# Mutating a minibinder against PqqA binding protein

A loop proline, flanked by arginine-bearing strands, marks this site on the PqqA binding protein of Alphaproteobacteria.

Target: MTAIAAVDTVPAFNRGFRLRHDPVRQAWVVLAPERLFLLDEPAVEILKLVDGVRSVPAIVDALAIRYDAPREAIAADVEAMLRDLADKGAIRL

Starting binder: MDILDVAEETLESASETGDYEAAFDYLEEIKEVQEEFLRNAIENGDEKATKELRRYLKVFEKALAYVKKKIEEQ

A model of the two together, with the target as the first chain:
Amino acid sequence: MTAIAAVDTVPAFNRGFRLRHDPVRQAWVVLAPERLFLLDEPAVEILKLVDGVRSVPAIVDALAIRYDAPREAIAADVEAMLRDLADKGAIRL
Amino acid sequence: MDILDVAEETLESASETGDYEAAFDYLEEIKEVQEEFLRNAIENGDEKATKELRRYLKVFEKALAYVKKKIEEQ
């Protein structure tokens, strides 16, 4: 089960994982008690919208308002990023 | 990246920049998360997680004490 963009999935951070600013790297990261996940800029923008309330389509809609890119491309990027972080245990879908 | 490597890199950065106050705040935030997880691990009887989290906390407590001393020296 890997396709999440067309489903009313509501992503949320797993307990103890959080988006935080890292002053050493001057960048946003996902912080956990045992490790840190480095993020690129697109991942940061997606994860800022992960609040346990917004569905994946709502996250995509919010990004599509702010970026002049095809919605389908945004959805593909969101799905890939969320799947990667879920595989790493940072979020649940 | 391993959280112990994060502690080491935070101390190295503070030494290079002189900004021990930012390092203290960051290390303290990480320690707070570790403390929350430790309480949960104890409550759930998860002995492996409890042992690992106590080890992390000891490292972070030492790092915080070192940084605090550096702040007081400046």
């Amino acid at each position: 089960m890997t396709a999440i963009a067309a489903v009313d999935t509501v992503p949320a951070f797993n307990r103890g994982f959080r988006l935080r600013h890292d002053p050493v790297r001057q960048a946003w990261v996902v912080l956990a008690p045992e490790r840190l996940f480095l993020l690129d800029e697109p991942a940061v923008e997606i994860l800022k919208l992960v609040d346990g309330v917004r569905s994946v389509p709502a996250i995509v809609d919010a990004l599509a308002i702010r970026y002049d890119a095809p919605r389908e491309a945004i959805a593909a990027d969101v799905e890939a990023m969320l799947r990667d972080l879920a595989d790493k245990g940072a979020i649940r879908l | 990246m391993d959280i112990l490597d994060v502690a080491e890199e935070t101390l190295e950065s503070a030494s290079e920049t002189g900004d021990y106050e930012a390092a203290f705040d960051y290390l303290e935030e990480i320690k707070e998360v570790q403390e929350e997880f430790l309480r949960n691990a104890i409550e759930n009887g998860d002995e492996k997680a409890t042992k690992e989290l106590r080890r992390y906390l000891k490292v972070f407590e030492k790092a915080l004490a070192y940084v605090k001393k550096k702040i007081e020296e400046q």

Every complex here is a model, and every binding outcome a prediction drawn from it. Each mutant of the three-helix binder is made from the current lead, initially the starting design, and replaces it only by improving on it.

## Gln34Asp, Phe37Trp

Problem: In helix 2, Gln34 hydrogen-bonds to target Pro33's backbone, and Phe37 touches target Arg15, Gly16 and Pro33. Do these mutations leave binding unchanged?

Solution: No, predicted binding falls sharply. No reliable complex emerges to show why.

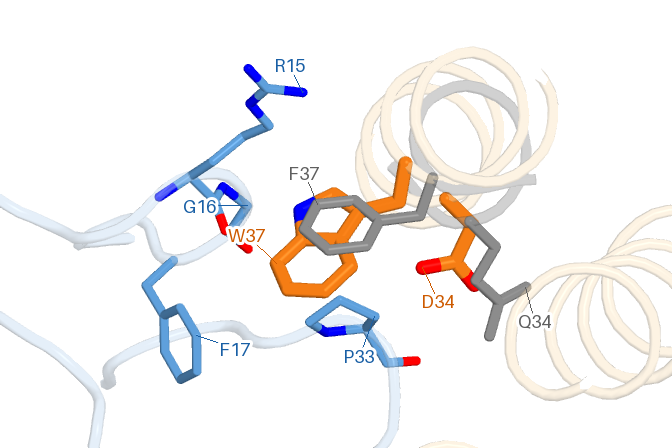
Phe37Trp and Gln34Asp near target Arg15 and Pro33, with old side chains gray, new ones orange and target residues blue. In every panel, a dashed line is a polar contact in that particular model; the text counts only contacts that most of the models share.

## Ile3Phe, Gln34Met

Problem: Ile3, in helix 1, rests against target Pro33, Glu34 and Arg35; Gln34 also meets Pro33. True or false: these mutations weaken binding?

Solution: True, predicted binding is far weaker, with no dependable pose. Either mutation could be responsible.

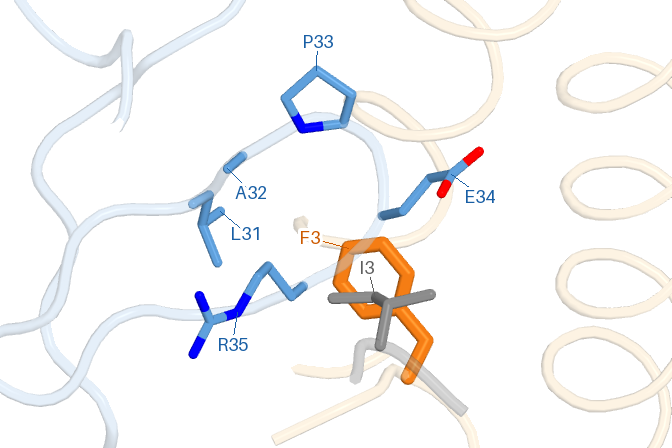
Ile3Phe beside target Pro33, Glu34 and Arg35.

## Glu9Asp, Ala22Thr, Glu52Lys

Problem: Glu9 pairs with target Arg25, Ala22 has no steady partner, and Glu52, in helix 3, sits near target Glu34. Would you call this mutant a gain or a loss?

Solution: A predicted gain, and it becomes the current lead. Asp9 keeps its salt bridge, Thr22 touches target Pro23, and Lys52 pairs with Glu34. Turning repulsion into attraction plausibly contributes.

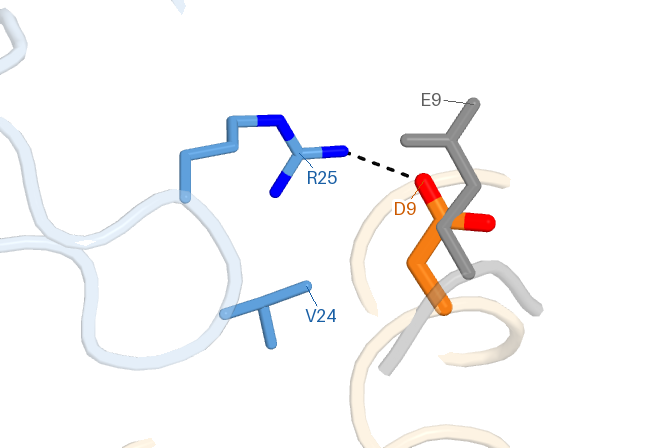
Glu9Asp beside target Val24 and Arg25.

## Gln34Leu, Phe37Asp

Problem: Gln34 and Phe37 both lean on target Pro33. What is the expected outcome?

Solution: Likely impaired. Asp37 still touches Pro33, but Leu34 loses steady contact, perhaps because its side chain cannot hydrogen-bond.

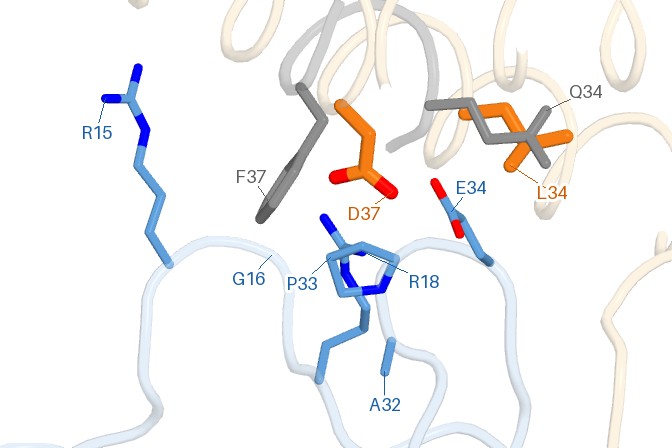
Phe37Asp and Gln34Leu near target Gly16 and Pro33.

## Ile30Arg, Phe37Leu, Leu53Phe

Problem: Ile30 touches target Leu31, while Phe37 covers target Pro33 and Leu53 grazes it. Is binding unchanged?

Solution: No, predicted binding drops. The binder shifts, Leu37 makes little contact, and Phe53 meets target Glu34. Arg30 lands near target Arg18, suggesting repulsion.

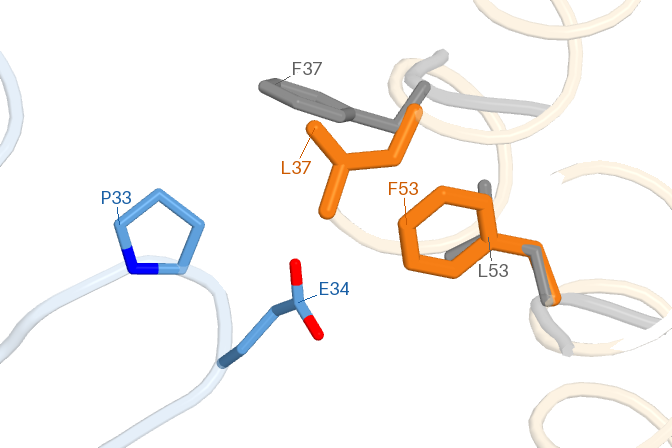
Phe37Leu and Leu53Phe near target Pro33 and Glu34, with the old binder overlaid on the new pose.

## Met1Trp, Ile3His

Problem: Met1 and Ile3 form backbone hydrogen bonds with target Leu36 and Glu34, respectively. True or false: this mutant binds more weakly?

Solution: True, far more weakly in the prediction. The rings may fit poorly, but the pose is too uncertain to tell.

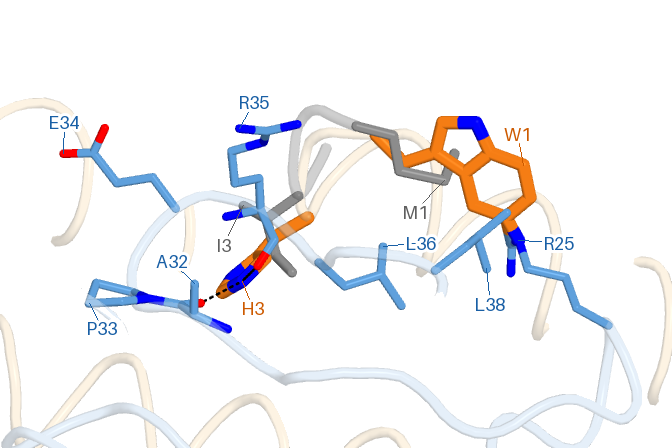
Ile3His and Met1Trp near target Glu34 and Leu36.

## Asp9Gln, Glu36Trp

Problem: Asp9 and Glu36 form salt bridges with target Arg25 and Arg15, respectively. Is replacing them a gain or a loss?

Solution: Seemingly neither; predicted binding holds. Gln9 hydrogen-bonds to Arg25 and Trp36 lies against Arg15, possibly compensating for the lost charges.

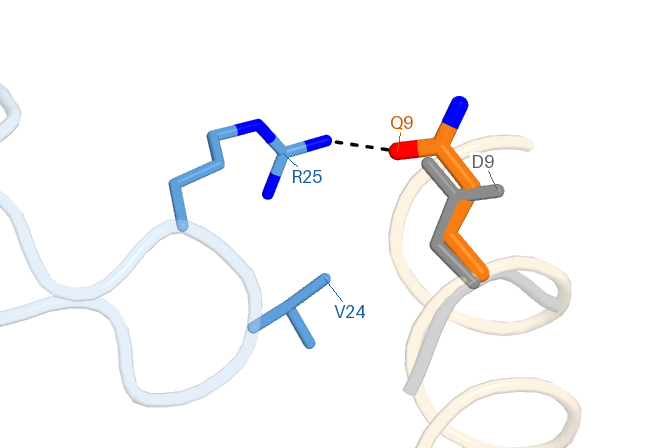
Asp9Gln beside target Val24 and Arg25.

## Asp2Pro, Lys52Arg

Problem: Asp2 brushes target Glu34 and Arg35, and Lys52 pairs with Glu34. What outcome do you expect?

Solution: Likely comparable to the current lead. Pro2 stays peripheral and Arg52 keeps the salt bridge, suggesting either positive side chain serves.

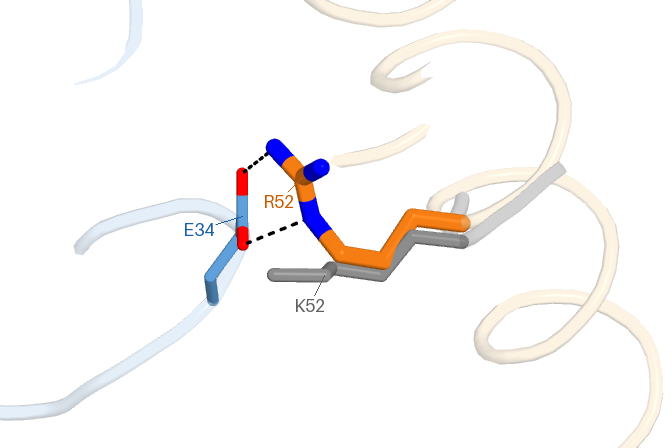
Lys52Arg beside target Glu34.

## Met1Arg, Val6Phe, Tyr26Phe

Problem: Met1 and Val6 touch target Leu36, and Tyr26 hydrogen-bonds to target Asp22. Does binding stay the same?

Solution: No, modelled binding declines. Phe6 reaches target Arg25, while Arg1 loses that contact. Phe26 lacks the hydroxyl for bonding to Asp22, which may contribute.

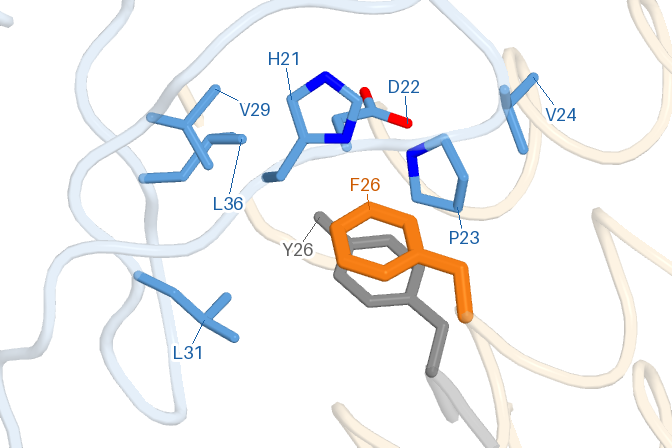
Tyr26Phe beside target Asp22 and Pro23.

## Val6Asn, Glu29Asp

Problem: Val6 touches target Leu36, and Glu29 pairs with target Arg18 and Arg20. True or false: these mutations weaken binding?

Solution: False; predicted binding barely shifts, probably because those contacts survive. Asn6 also hydrogen-bonds to target Arg25.

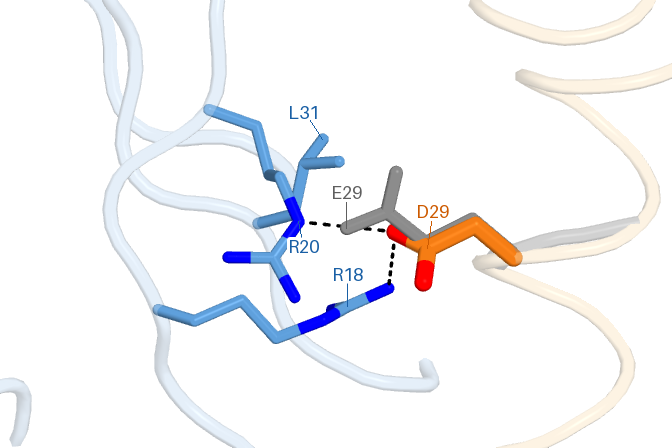
Glu29Asp beside target Arg18 and Arg20.

## Ile3Thr, Val6Met, Val33Tyr

Problem: Ile3 and Val33 touch target Pro33, and Val6 touches target Leu36. In your view, is this a gain or a loss?

Solution: A predicted loss, although all three new residues add hydrogen bonds. Binder Met1 and Ser13 lose contact with target Arg25 and Val24, which may outweigh them.

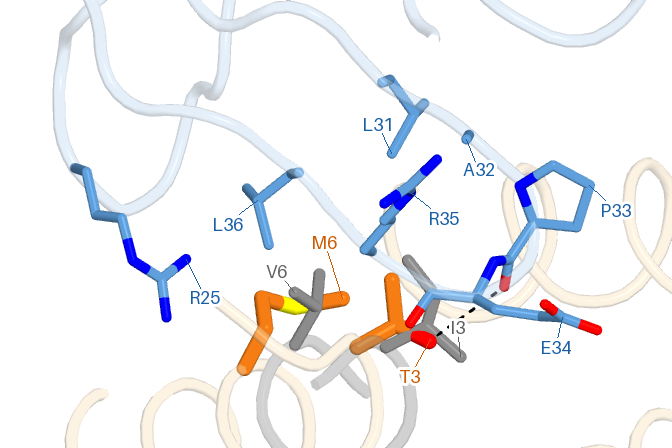
Ile3Thr and Val6Met near target Arg25, Glu34 and Leu36.

## Val6Ile, Ile30Val

Problem: Val6 and Ile30 rest on target Leu36 and Leu31, respectively. What is the expected outcome?

Solution: Likely severely impaired. Both contacts persist, while binder Gln34 loses its hydrogen bond to target Pro33. That scarcely explains so large a drop.

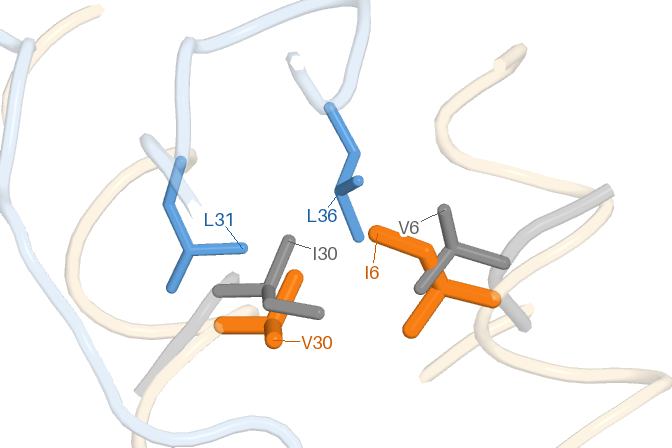
Val6Ile and Ile30Val beside target Leu31 and Leu36.

## Arg39Glu, Tyr56Ile

Problem: Arg39 has no steady partner, and Tyr56, in helix 3, touches target Glu34. Do these mutations leave binding unchanged?

Solution: No, predicted binding rises, making this the current lead. Ile56 still touches Glu34, and binder Gln34 gains hydrogen bonds to the target backbone at Ala32 and Glu34. Glu39 has no steady partner either, but its charge may suit this arginine-rich site.

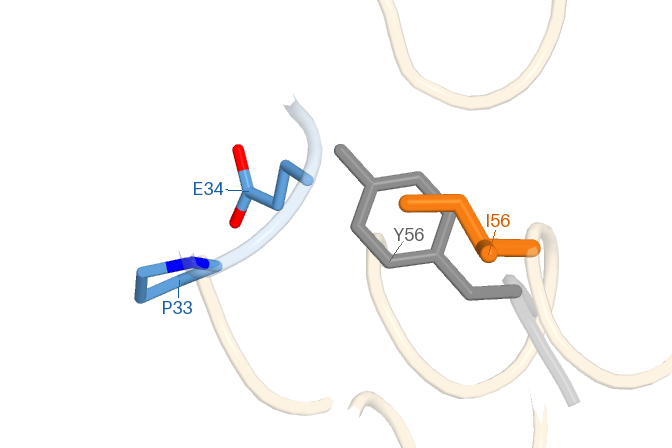
Tyr56Ile beside target Pro33 and Glu34.

## Tyr26Val, Gln34Arg

Problem: Tyr26 hydrogen-bonds to target Asp22, and Gln34 to the target's loop backbone. True or false: this mutant binds more weakly?

Solution: True, predicted binding plunges. Arg34 still bonds to the loop, but Val26 loses Asp22 and binder Met1 loses packing, suggesting a disturbed fit.

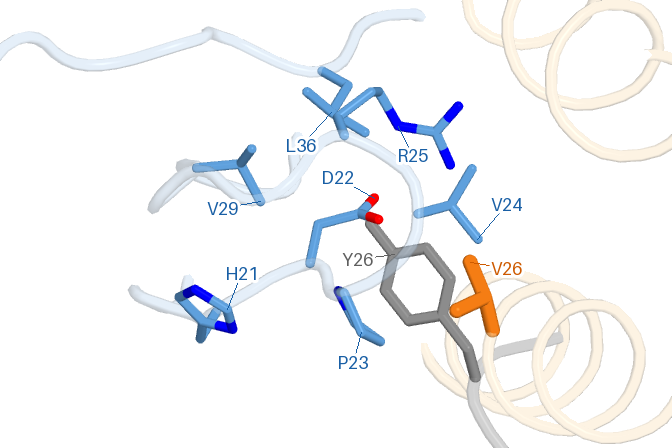
Tyr26Val near target Asp22, Pro23 and Val24.

## Met1Asn, Glu29Gln

Problem: Met1 lies against target Arg25 and Leu36, while Glu29 now only grazes target Arg20. Would you expect a gain or a loss?

Solution: A predicted loss. Gln29 hydrogen-bonds to Arg20 but carries no charge, and Asn1 loses Arg25; either might matter.

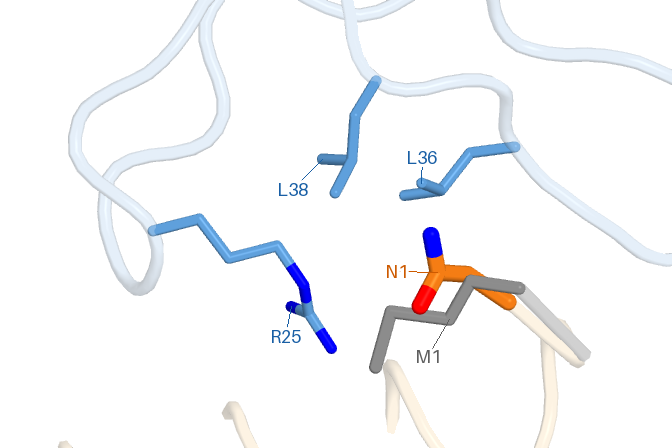
Met1Asn near target Arg25 and Leu36.

## Met1Ile, Gln34Asp

Problem: Met1 touches target Arg25 and Leu36, and Gln34 bonds to target Ala32 and Glu34. What outcome is expected?

Solution: Likely impaired. Ile1 adds contact with target Leu38, but Asp34 loses the Ala32 bond, perhaps because its shorter side chain lacks a hydrogen-bond donor.

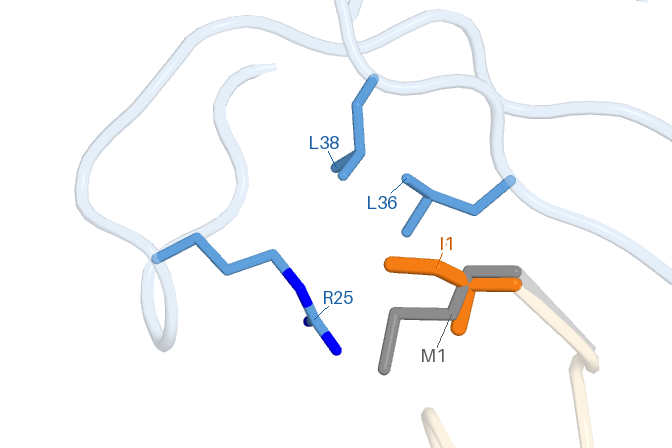
Met1Ile near target Leu36 and Leu38.

## Met1His, Phe37Gly

Problem: Met1 touches target Arg25 and Leu36, and Phe37 now covers target Gly16, Phe17, Ala32 and Pro33. Is binding unchanged?

Solution: No, predicted binding improves, and this becomes the current lead. His1 touches target Leu36 and Leu38, while Gly37 makes little contact. Binder Tyr26 and Glu29 gain contacts, so removing the ring may let helix 2 settle, though neither mutation is tested alone.

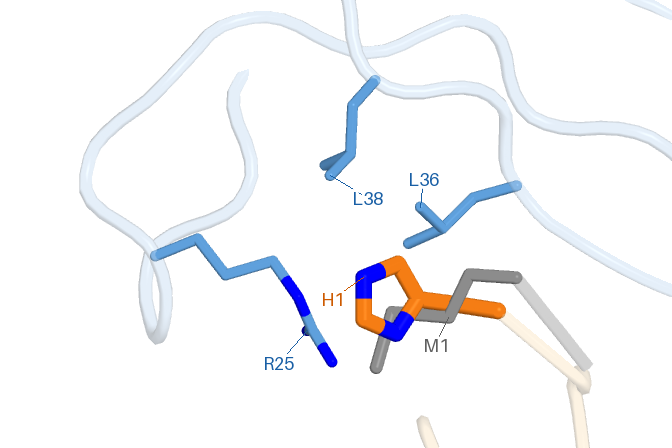
Met1His near target Leu36 and Leu38.

## Tyr26Trp, Glu43Trp

Problem: Tyr26 hydrogen-bonds to target Asp22, and Glu43 pairs with target Arg15. True or false: these mutations weaken binding?

Solution: False; predicted binding hardly moves. Both interactions disappear, but Trp26 keeps its packing and adds target His21, possibly compensating.

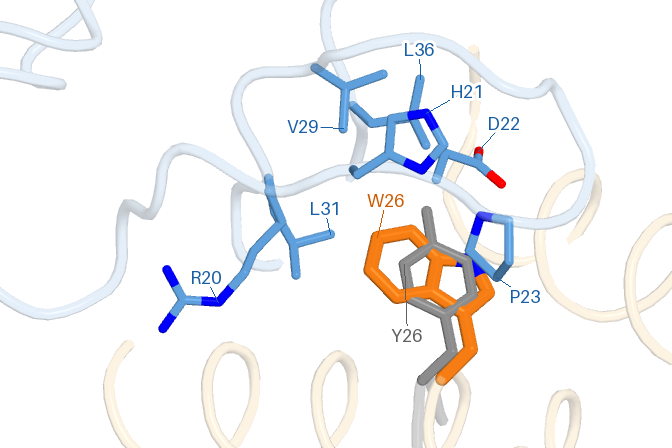
Tyr26Trp beside target His21, Asp22 and Pro23.

## What this target wants

The best design carries Met1His, Glu9Asp, Ala22Thr, Phe37Gly, Arg39Glu, Glu52Lys and Tyr56Ile, and is predicted to bind far better than the start.

Final binder: HDILDVAEDTLESASETGDYETAFDYLEEIKEVQEEGLENAIENGDEKATKKLRRILKVFEKALAYVKKKIEEQ

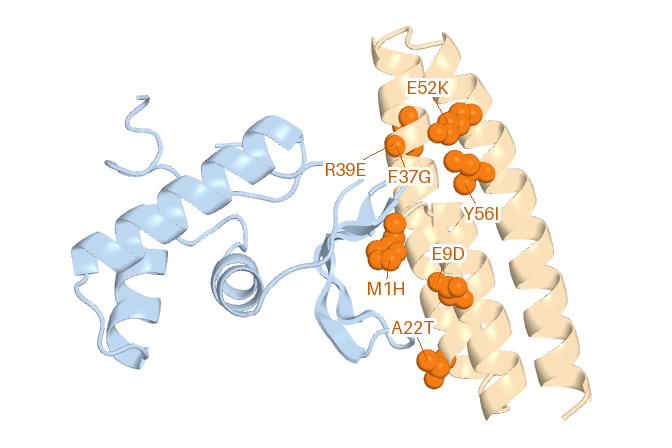
The final complex, with the target pale blue, the binder pale orange and side chains that differ from the start as orange spheres.

The predictions favor a binder whose positions 1 and 3 make backbone hydrogen bonds with target Leu36 and Glu34. They favor hydrophobic Ile3, Val6, Ile30 and Val33 over the target's Leu31 to Leu36 stretch, glutamine at 34 beside target Pro33, and tyrosine or tryptophan at 26 against target Asp22 and Pro23.

Around this core, they favor complementary charges. Acidic binder residues at 9, 29, 32, 36, 39 and 43 meet target arginines, though some tolerate replacement, while lysine or arginine at 52 faces target Glu34.

They argue against placing like charges together, enlarging Val6, or replacing Ile3, Ile30 or Gln34. Because every mutant combines mutations, each of these preferences remains an inference.